Antibody Fv design against a bacterial ArsR family transcriptional regulator

Target sequence: MARAGTSRTFTDTSEDARLAHAKQAPPSTETPPKPAHDLCEVEGFHPEAIARALSDLPDPNEAQRVADLFALLADPSRVRILHALAREELCVCDVAAVTGLSVSAVSHQLRLLRRAGAVAYRKEGRMAYYRLVDTRLAQLLQEVVQDAR

Starting heavy chain (HC) and light chain (LC), each numbered sequentially: VH: DVQLQESGPSLVKPSQTLSLTCSVTGDSVTSGYWSWIRKFPGNRLEYMGYVNKRGRAYYNPSLKSRISITRDTSKNQYYLDLNSVTTEDTATYYCANEDMLYWGQGTLVTVSA VL: DIVLTQSPATLSVTPGNSVSLSCRASQSDDLTAHWYQQKSHESPRLLIKATSILLSGIPSRFSGSGSGTDFTLSINSVETEDFGMYFCQQNNSSPYTFGGGTKLEIK

Folding the sequences together gives this model.
């Protein structure tokens, strides 16, 4: 039944109708449920558009992996650290000098980035030299930094 | 898609140099870090070293004076040279990218008289 | 070098049962473990990076956990395609090192 498929509408869309009047009744703004017969005031589903949107929709795990990747870039200090490491293998002190951040702030961010699998290091004597190892992150970073300039 | 392919001899005599090539497609050898890994009989894996974006190589200390990793940017290839091989160097050799997401198919090299 | 010790060396399991594979590191602090599967005549396949991050295309029955020196790969409801070798790996310092492997085989 196409109308039933497109009209699996319940009373969930009534929030928008309530907003038109909500500014007058703050404590008693709750409205009773709509009668089931009031279907012409409720927008139905659009089954062809829904089918097209579903055809390649990321599943929740795919969406989470994308969100986690962007979260690594959701801090200005971290963007600058990652950009420096995408260009050169640097120790904590080098990164601090390049970014103007304290050694402790850089060290904290490098620990977070390593736990996220974004950076790795090698030891040379007493120094740990970090590099960016996540290929997807490196590509994304290059594009978004370029766009911000 | 990044693809890696090892090539080179399958048989090397003791005391000779083992030389392998990794051909890279879908990415540039100058844009990342490129590794060699080997797997011995009995399923032991050994990380051998990498070459960085500037062409500088870093090696497992267990191999230090015998190993060389180099690259040719015009051919988009990088190389493994392992000197003075013994039968203990018999292994399957793999090339891999920096986060070891992409691996070559591996090439078995037997060191035997 | 950081030594990774995997146990057990061999794990026999009936398909449908769940298993856990252990990886212990010789040094603590800020270590993460990566997990690879290798089937006969194939290259290693990265399953999990940075202890718990499941790679795209890897079935959700695989998961990783751990901290400090102790890391675990779990397979919930083992399937016949899961039999093979499993290696843990660290890239906390160069050179990268691998564990000795756990062979997962049919009981």
């Amino acid at each position: 039944m196409a109308r039933a498929g497109t009209s699996r509408t319940f009373t969930d869309t009534s929030e928008d109708a309530r907003l038109a009047h909500a500014k007058q009744a703050p404590p008693s703004t709750e409205t009773p449920p709509k009668p089931a017969h009031d279907l012409c005031e409720v927008e139905g589903f659009h089954p062809e558009a829904i089918a097209r949107a579903l055809s390649d929709l990321p599943d929740p795990n795919e969406a989470q992996r994308v969100a986690d990747l962007f979260a690594l870039l959701a801090d200005p200090s971290r963007v600058r650290i990652l950009h420096a490491l995408a260009r050169e293998e640097l120790c904590v002190c080098d990164v601090a000098a390049v970014t103007g951040l304290s050694v402790s702030a850089v060290s904290h961010q490098l620990r977070l980035l390593r736990r996220a699998g974004a950076v790795a290091y090698r030891k040379e004597g007493r120094m740990a030299y970090y590099r960016l190892v996540d290929t997807r992150l490196a590509q994304l970073l290059q594009e978004v930094v370029q766009d911000a300039r | 898609d990044v693809q890696l392919q090892e090539s080179g001899p399958s048989l090397v005599k003791p005391s000779q140099t083992l030389s392998l090539t990794c051909s890279v497609t879908g990415d540039s050898v100058t844009s990342g870090y490129w590794s060699w890994i080997r797997k011995f009989p009995g399923n032991r894996l050994e990380y051998m070293g990498y070459v960085n974006k500037r062409g500088r190589a870093y090696y497992n200390p267990s191999l230090k004076s015998r190993i060389s990793i180099t690259r040719d940017t015009s051919k988009n290839q990088y190389y493994l040279d392992l000197n003075s091989v013994t039968t203990e160097d018999t292994a399957t050799y793999y090339c891999a990218n920096e986060d070891m997401l992409y691996w070559g198919q591996g090439t078995l090299v037997t060191v035997s008289a | 070098d950081i030594v990774l010790t995997q146990s057990p060396a061999t794990l026999s399991v009936t398909p449908g049962n769940s298993v856990s594979l252990s990886c212990r590191a010789s040094q603590s602090d800020d270590l993460t473990a990566h997990w690879y599967q290798q089937k006969s005549h194939e290259s290693p396949r990265l399953l999990i990076k940075a202890t718990s991050i499941l790679l795209s295309g890897i079935p959700s029955r695989f998961s990783g956990s751990g901290s400090g020196t102790d890391f675990t790969l779990s397979i919930n409801s083992v399937e016949t395609e899961d039999f093979g070798m499993y290696f843990c790996q660290q890239n906390n310092s160069s050179p990268y090192t691998f564990g000795g492997g756990t062979k997962l085989e049919i009981k």

All structures and binding changes described here were computed, and none was measured.

Step 1. Carrying HC Asp27→Tyr, the binder was predicted to attach more firmly, and this variant became the current lead. The CDR-H1 aspartate had made no steady contact, whereas the tyrosine packed against Gln139 in a target helix. Either the added packing or the removal of a negative charge could have helped.

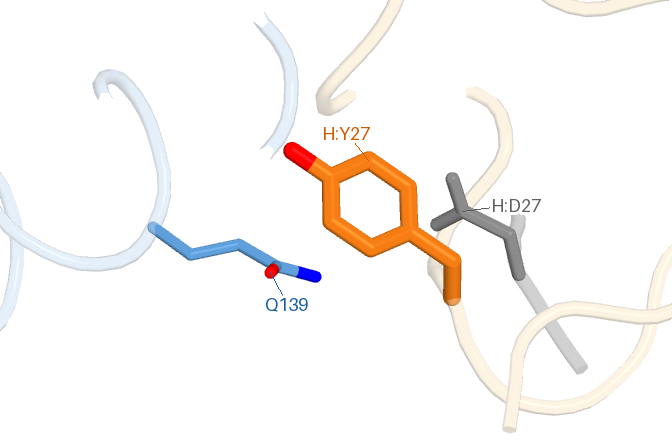
HC Asp27→Tyr beside target Gln139, with the old side chain in gray, the new one in orange and target residues in blue. Here and below, any dashes link polar atoms that lie close in one sampled model; the description keeps to bonds found in a majority of the models.

Step 2. In the computational screen, LC Ala50→Thr weakened binding and was dropped. The CDR-L2 alanine had only grazed target Arg115, Ala116 and Gly117, while threonine packed against Arg115 and Gly117. A branched, polar side chain may have fitted poorly where the target's helix gave way to a loop.

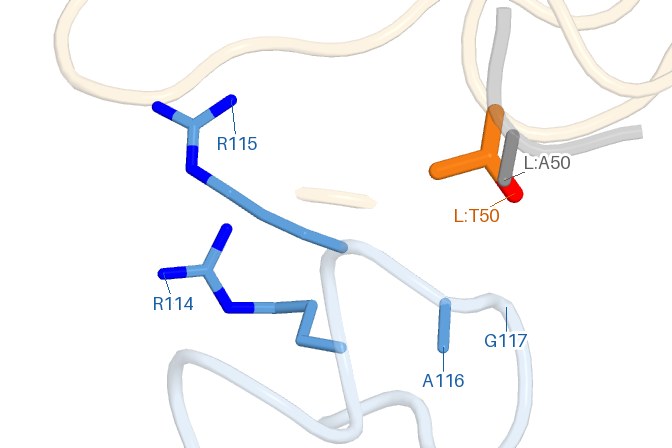
LC Ala50→Thr with target Arg114, Arg115, Ala116 and Gly117.

Step 3. Predicted binding after HC Tyr27→Asn/LC Leu31→Met was about the same, so the lead stood. The asparagine lost the packing on target Gln139, and the CDR-L1 methionine brushed target Arg115 as lightly as leucine had. Unless the two changes offset each other, this suggested that step 1 owed more to removing the aspartate than to adding a ring.

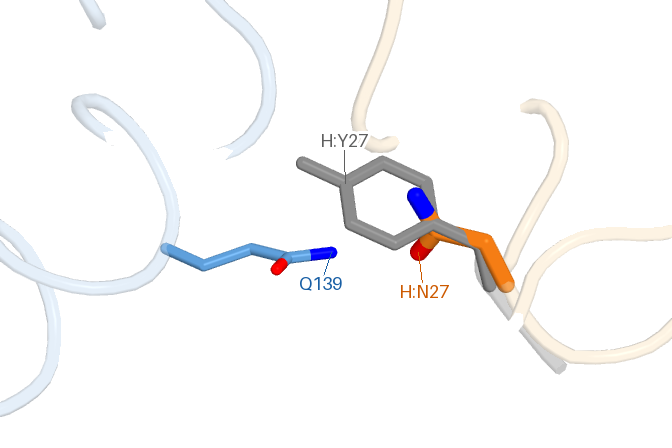
HC Tyr27→Asn with target Gln139.

Step 4. HC Tyr50→Pro sent predicted binding sharply downward and was rejected. This CDR-H2 tyrosine had hydrogen-bonded to target Glu89 and Arg122 and packed against both, as well as Arg131. Proline kept no steady contact, and the pose shifted. Despite new hydrogen bonds to target Glu89 and Arg136, the salt bridge from LC Asp30 to target Arg111 and hydrogen bonds to target Tyr121 and Arg122 were lost elsewhere. Tyrosine probably suited this charged patch by offering both a hydroxyl and a flat face, and proline may also have distorted the backbone.

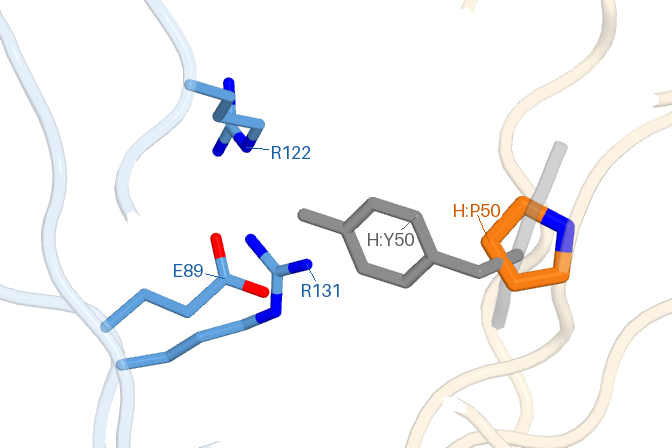
HC Tyr50→Pro with target Glu89, Arg122 and Arg131.

Step 5. With HC Asn52→Leu/LC Ser94→Ala, the binder was expected to hold far less firmly, and neither change was kept. The CDR-H2 asparagine had packed on target Glu89, which leucine scarcely reached. In CDR-L3, serine and alanine alike only skimmed target Arg122 and Lys123. The pose moved, HC Tyr33 and HC Tyr50 stopped packing on Glu89, and HC Tyr58 lost its hydrogen bond to Arg122. A hydrophobic residue beside a carboxylate was a plausible cause, but neither change was tested alone.

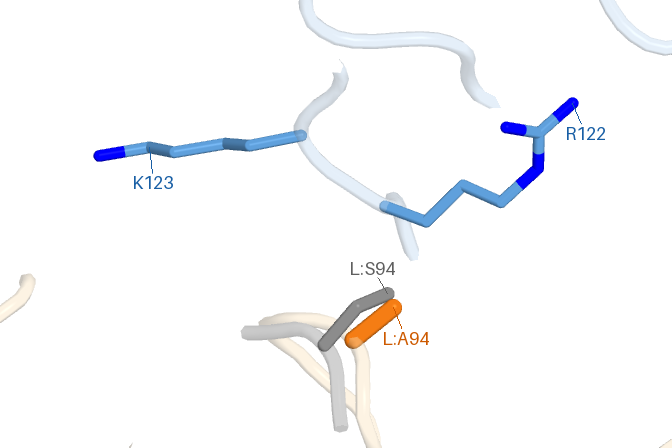
LC Ser94→Ala with target Arg122 and Lys123.

Step 6. LC Ser94→Tyr was predicted to leave binding essentially unchanged and was not adopted. The ring packed on target Arg122, but HC Tyr58 lost its hydrogen bond to that arginine, and LC Lys49 came near the like charge of target Arg136. The gain and the penalties may have cancelled.

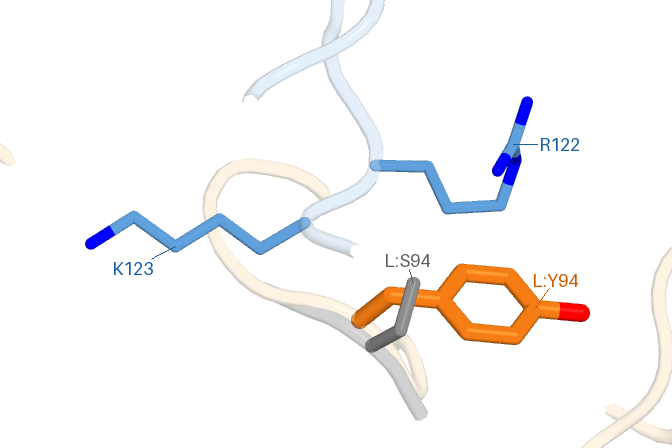
LC Ser94→Tyr with target Arg122 and Lys123.

Step 7. Modelled binding after HC Glu98→Gln/HC Asp99→Pro was much weaker, and the pair was discarded. Both CDR-H3 acids had packed on target Val133. The aspartate had also hydrogen-bonded to the side chain and backbone of target Thr135, despite lying near the like-charged target Asp134. The variant could not be placed reliably, so its contacts were unknown. Lost charge, lost hydrogen bonds or a loop stiffened by proline could each have contributed.

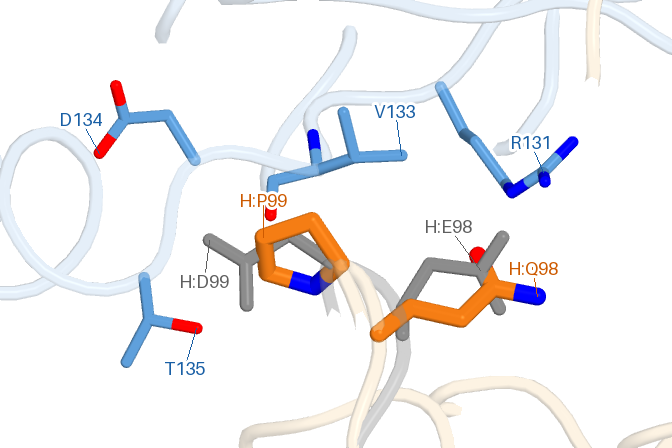
HC Glu98→Gln/HC Asp99→Pro laid onto the earlier design's pose, with target Arg131, Val133, Asp134 and Thr135.

Step 8. HC Asn97→Gln moved predicted binding in neither direction, and the lead was retained. The CDR-H3 asparagine had hydrogen-bonded to target Thr135, while the longer glutamine made only slight contact. That bond appeared dispensable, perhaps because HC Asp99 also engaged the threonine.

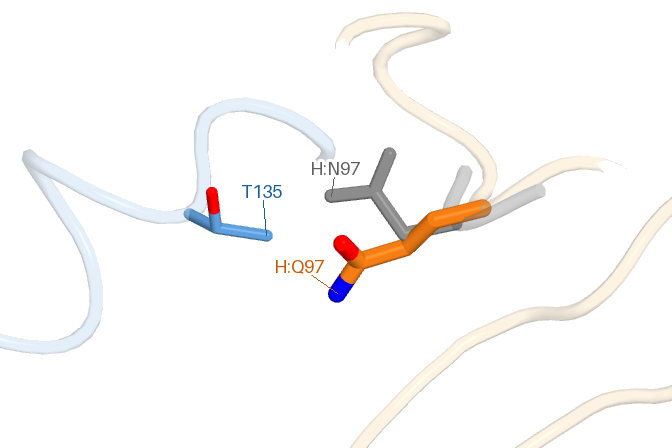
HC Asn97→Gln with target Thr135.

Step 9. Carrying HC Tyr33→Ile/LC Ser93→Glu, the binder was predicted to attach more tightly, and both changes entered the current lead. In CDR-H1, isoleucine kept the tyrosine's packing on target Arg131 but gave up Glu89. In CDR-L3, where serine had lacked a steady contact, glutamate hydrogen-bonded to target Tyr121 and packed on it and Lys123. The pose shifted, and LC Asn92 and LC Ser94 formed backbone-to-backbone hydrogen bonds with Tyr121, replacing earlier bonds to that residue. HC Asp99 gained packing on target Thr135, while LC Asp30 lost a backbone hydrogen bond to target Arg114. Pairing with the target's strand and placing an acid near a lysine could explain the gain, though the changes were not separated.

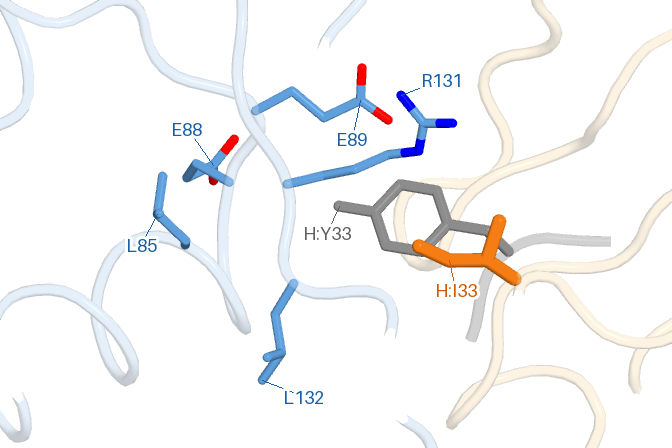
HC Tyr33→Ile with target Leu85, Glu88, Glu89, Arg131 and Leu132.

Step 10. In the screen, LC Asn91→Gly strengthened predicted binding and joined the current lead. Both residues lay at the fringe of target Val119 and Ala120, and the only difference elsewhere was that LC Ser94 stopped packing on target Arg122. The contacts did not explain the gain. Glycine may have let CDR-L3 settle more easily against the strand.

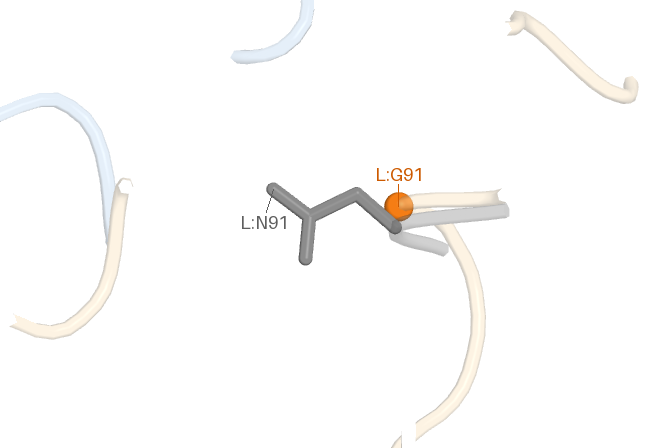
LC Asn91→Gly, with no target residue close enough to be drawn.

Step 11. Computed binding after HC Tyr58→Gly/LC Gly91→Pro was weaker, and the lead stayed. The CDR-H2 tyrosine had packed on and hydrogen-bonded to target Arg122, which glycine hardly touched, while the proline just grazed target Ala120. In a shifted pose, HC Tyr50 picked up a hydrogen bond to Arg122 and LC Glu93 one to target Tyr121, but LC Ser94 lost its bond to target Arg131. The missing ring, a more rigid CDR-L3, or both may have been responsible.

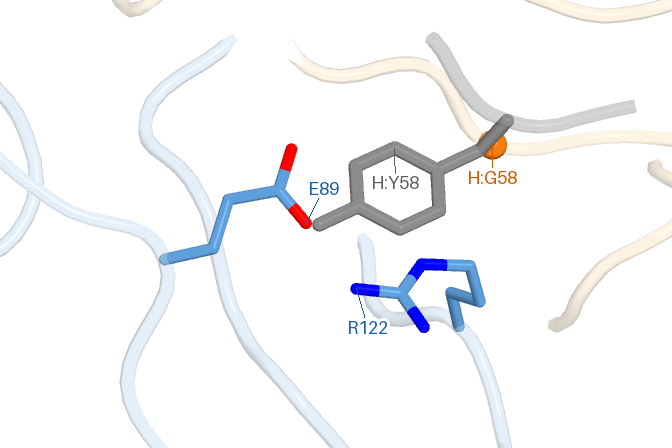
HC Tyr58→Gly with target Glu89 and Arg122.

Step 12. HC Tyr58→Glu/LC Gly91→Phe drove predicted binding steeply downward and was set aside. The glutamate packed on target Arg122 and formed a salt bridge with it, but lay near target Glu124, while HC Arg56 also came close to Arg122. The phenylalanine packed on target Ala120, yet both backbone-to-backbone bonds to target Tyr121 disappeared, as did the packing of LC Glu93 there. Bulk at LC position 91 may have pried the loop from the strand, although the like-charge pairs could have shared the blame.

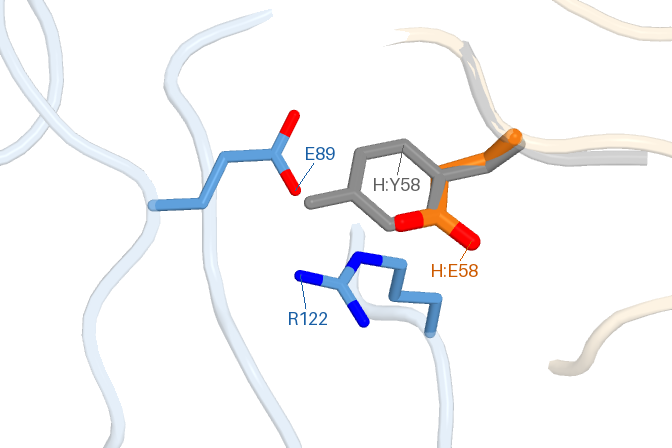
HC Tyr58→Glu with target Glu89 and Arg122.

Step 13. With HC Glu98→Asp, the binder was expected to hold about as firmly, so glutamate stayed. Both acids formed a salt bridge with target Arg131 and packed on target Val133, suggesting that either length could serve.

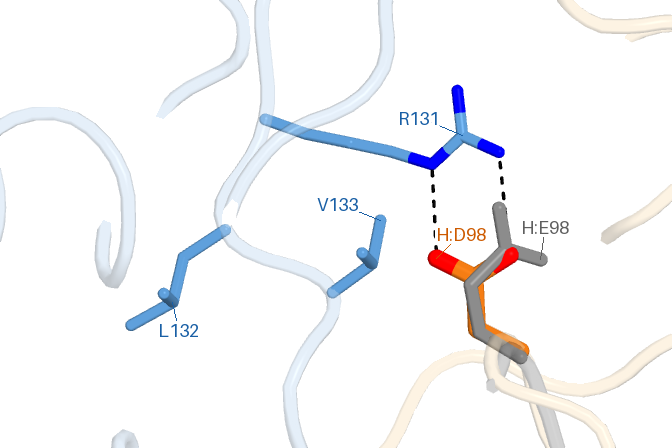
HC Glu98→Asp with target Arg131, Leu132 and Val133.

Step 14. LC Leu54→Val was predicted to make no appreciable difference and was not kept. The CDR-L2 leucine had hydrogen-bonded through its backbone to Arg65 in a target helix, whereas valine made only glancing contact. That bond seemed to contribute little.

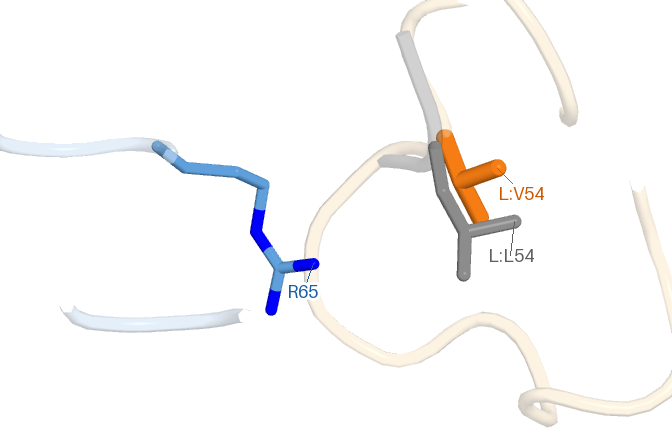
LC Leu54→Val with target Arg65.

Step 15. Modelled binding after HC Tyr27→Trp was about level, and tyrosine remained. Tryptophan packed on target Thr135 instead of Gln139. HC Leu101 also packed on Thr135, and HC Arg54 gained a hydrogen bond to the backbone of target Arg87. With tyrosine, asparagine and tryptophan variants faring alike, the absence of aspartate seemed to matter more than any particular contact.

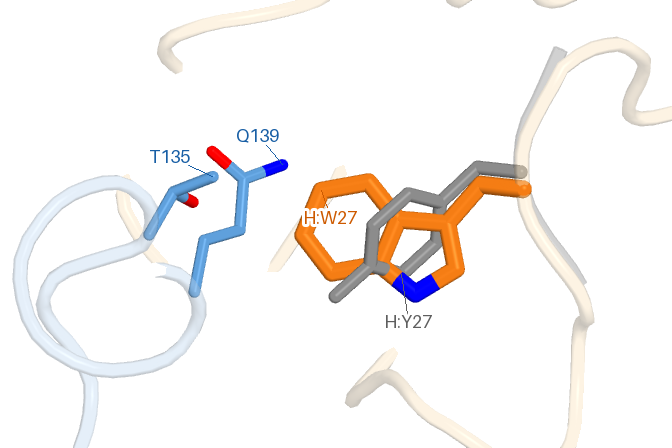
HC Tyr27→Trp with target Thr135 and Gln139.

Step 16. LC Ser56→Glu left predicted binding flat and was not carried forward. Serine and glutamate at this CDR-L2 position both made only marginal contact with target Arg65, and the added charge formed no salt bridge.

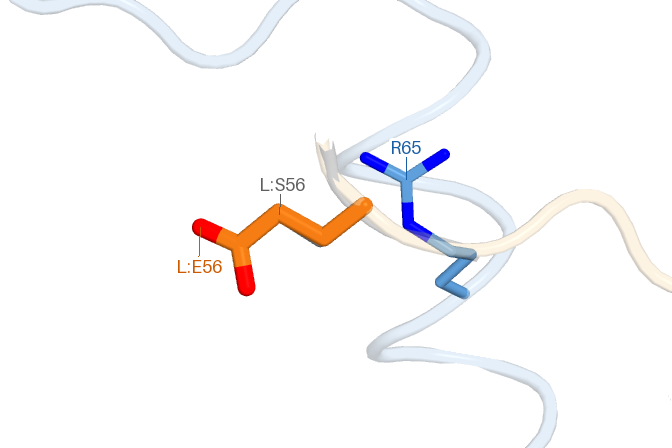
LC Ser56→Glu with target Arg65.

The best design was the lead from step 10, carrying HC Asp27→Tyr/HC Tyr33→Ile/LC Asn91→Gly/LC Ser93→Glu. It was predicted to bind far better than the starting design, with a confidently modelled interface.

Final sequences: VH: DVQLQESGPSLVKPSQTLSLTCSVTGYSVTSGIWSWIRKFPGNRLEYMGYVNKRGRAYYNPSLKSRISITRDTSKNQYYLDLNSVTTEDTATYYCANEDMLYWGQGTLVTVSA VL: DIVLTQSPATLSVTPGNSVSLSCRASQSDDLTAHWYQQKSHESPRLLIKATSILLSGIPSRFSGSGSGTDFTLSINSVETEDFGMYFCQQGNESPYTFGGGTKLEIK

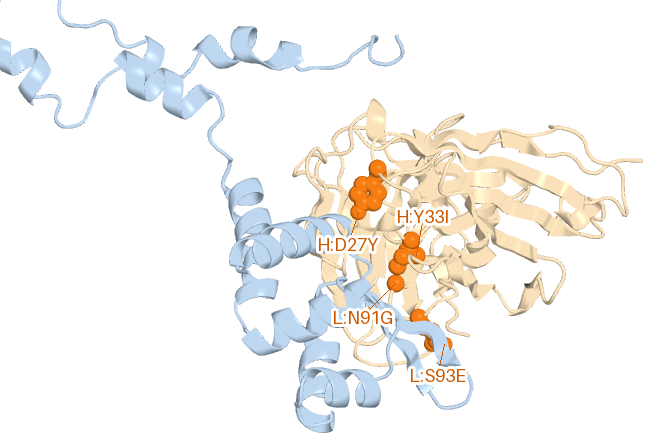
The final complex, with the target in pale blue, the binder in pale orange and side chains that differ from the start as orange spheres.

Overall, the predictions favored a binder that met target Glu89, Arg122 and Arg131 with polar and aromatic groups. HC Tyr50 had the clearest individual support, while support for HC Asn52 and HC Tyr58 came only from paired changes. In CDR-H3, they favored an acid of either length at position 98 for target Arg131, and keeping HC Asp99 against target Thr135. In CDR-L3, they favored backbone pairing with target Tyr121, with glycine at position 91 and glutamate at 93, the latter tested only alongside HC Ile33. The final model also held salt bridges from LC Asp30 to target Arg111, Arg114 and Arg115, from LC Lys49 to target Asp134, and from HC Arg54 to target Glu88, though none of these binder positions was varied.

The predictions favored an uncharged residue over aspartate at HC 27 and alanine over threonine at LC 50. They argued against proline at HC 50 and, less directly, against leucine at HC 52, proline at HC 99, and proline or phenylalanine at LC 91. Changes near target Arg65 made little predicted difference, and extra contacts alone were a poor guide to improvement.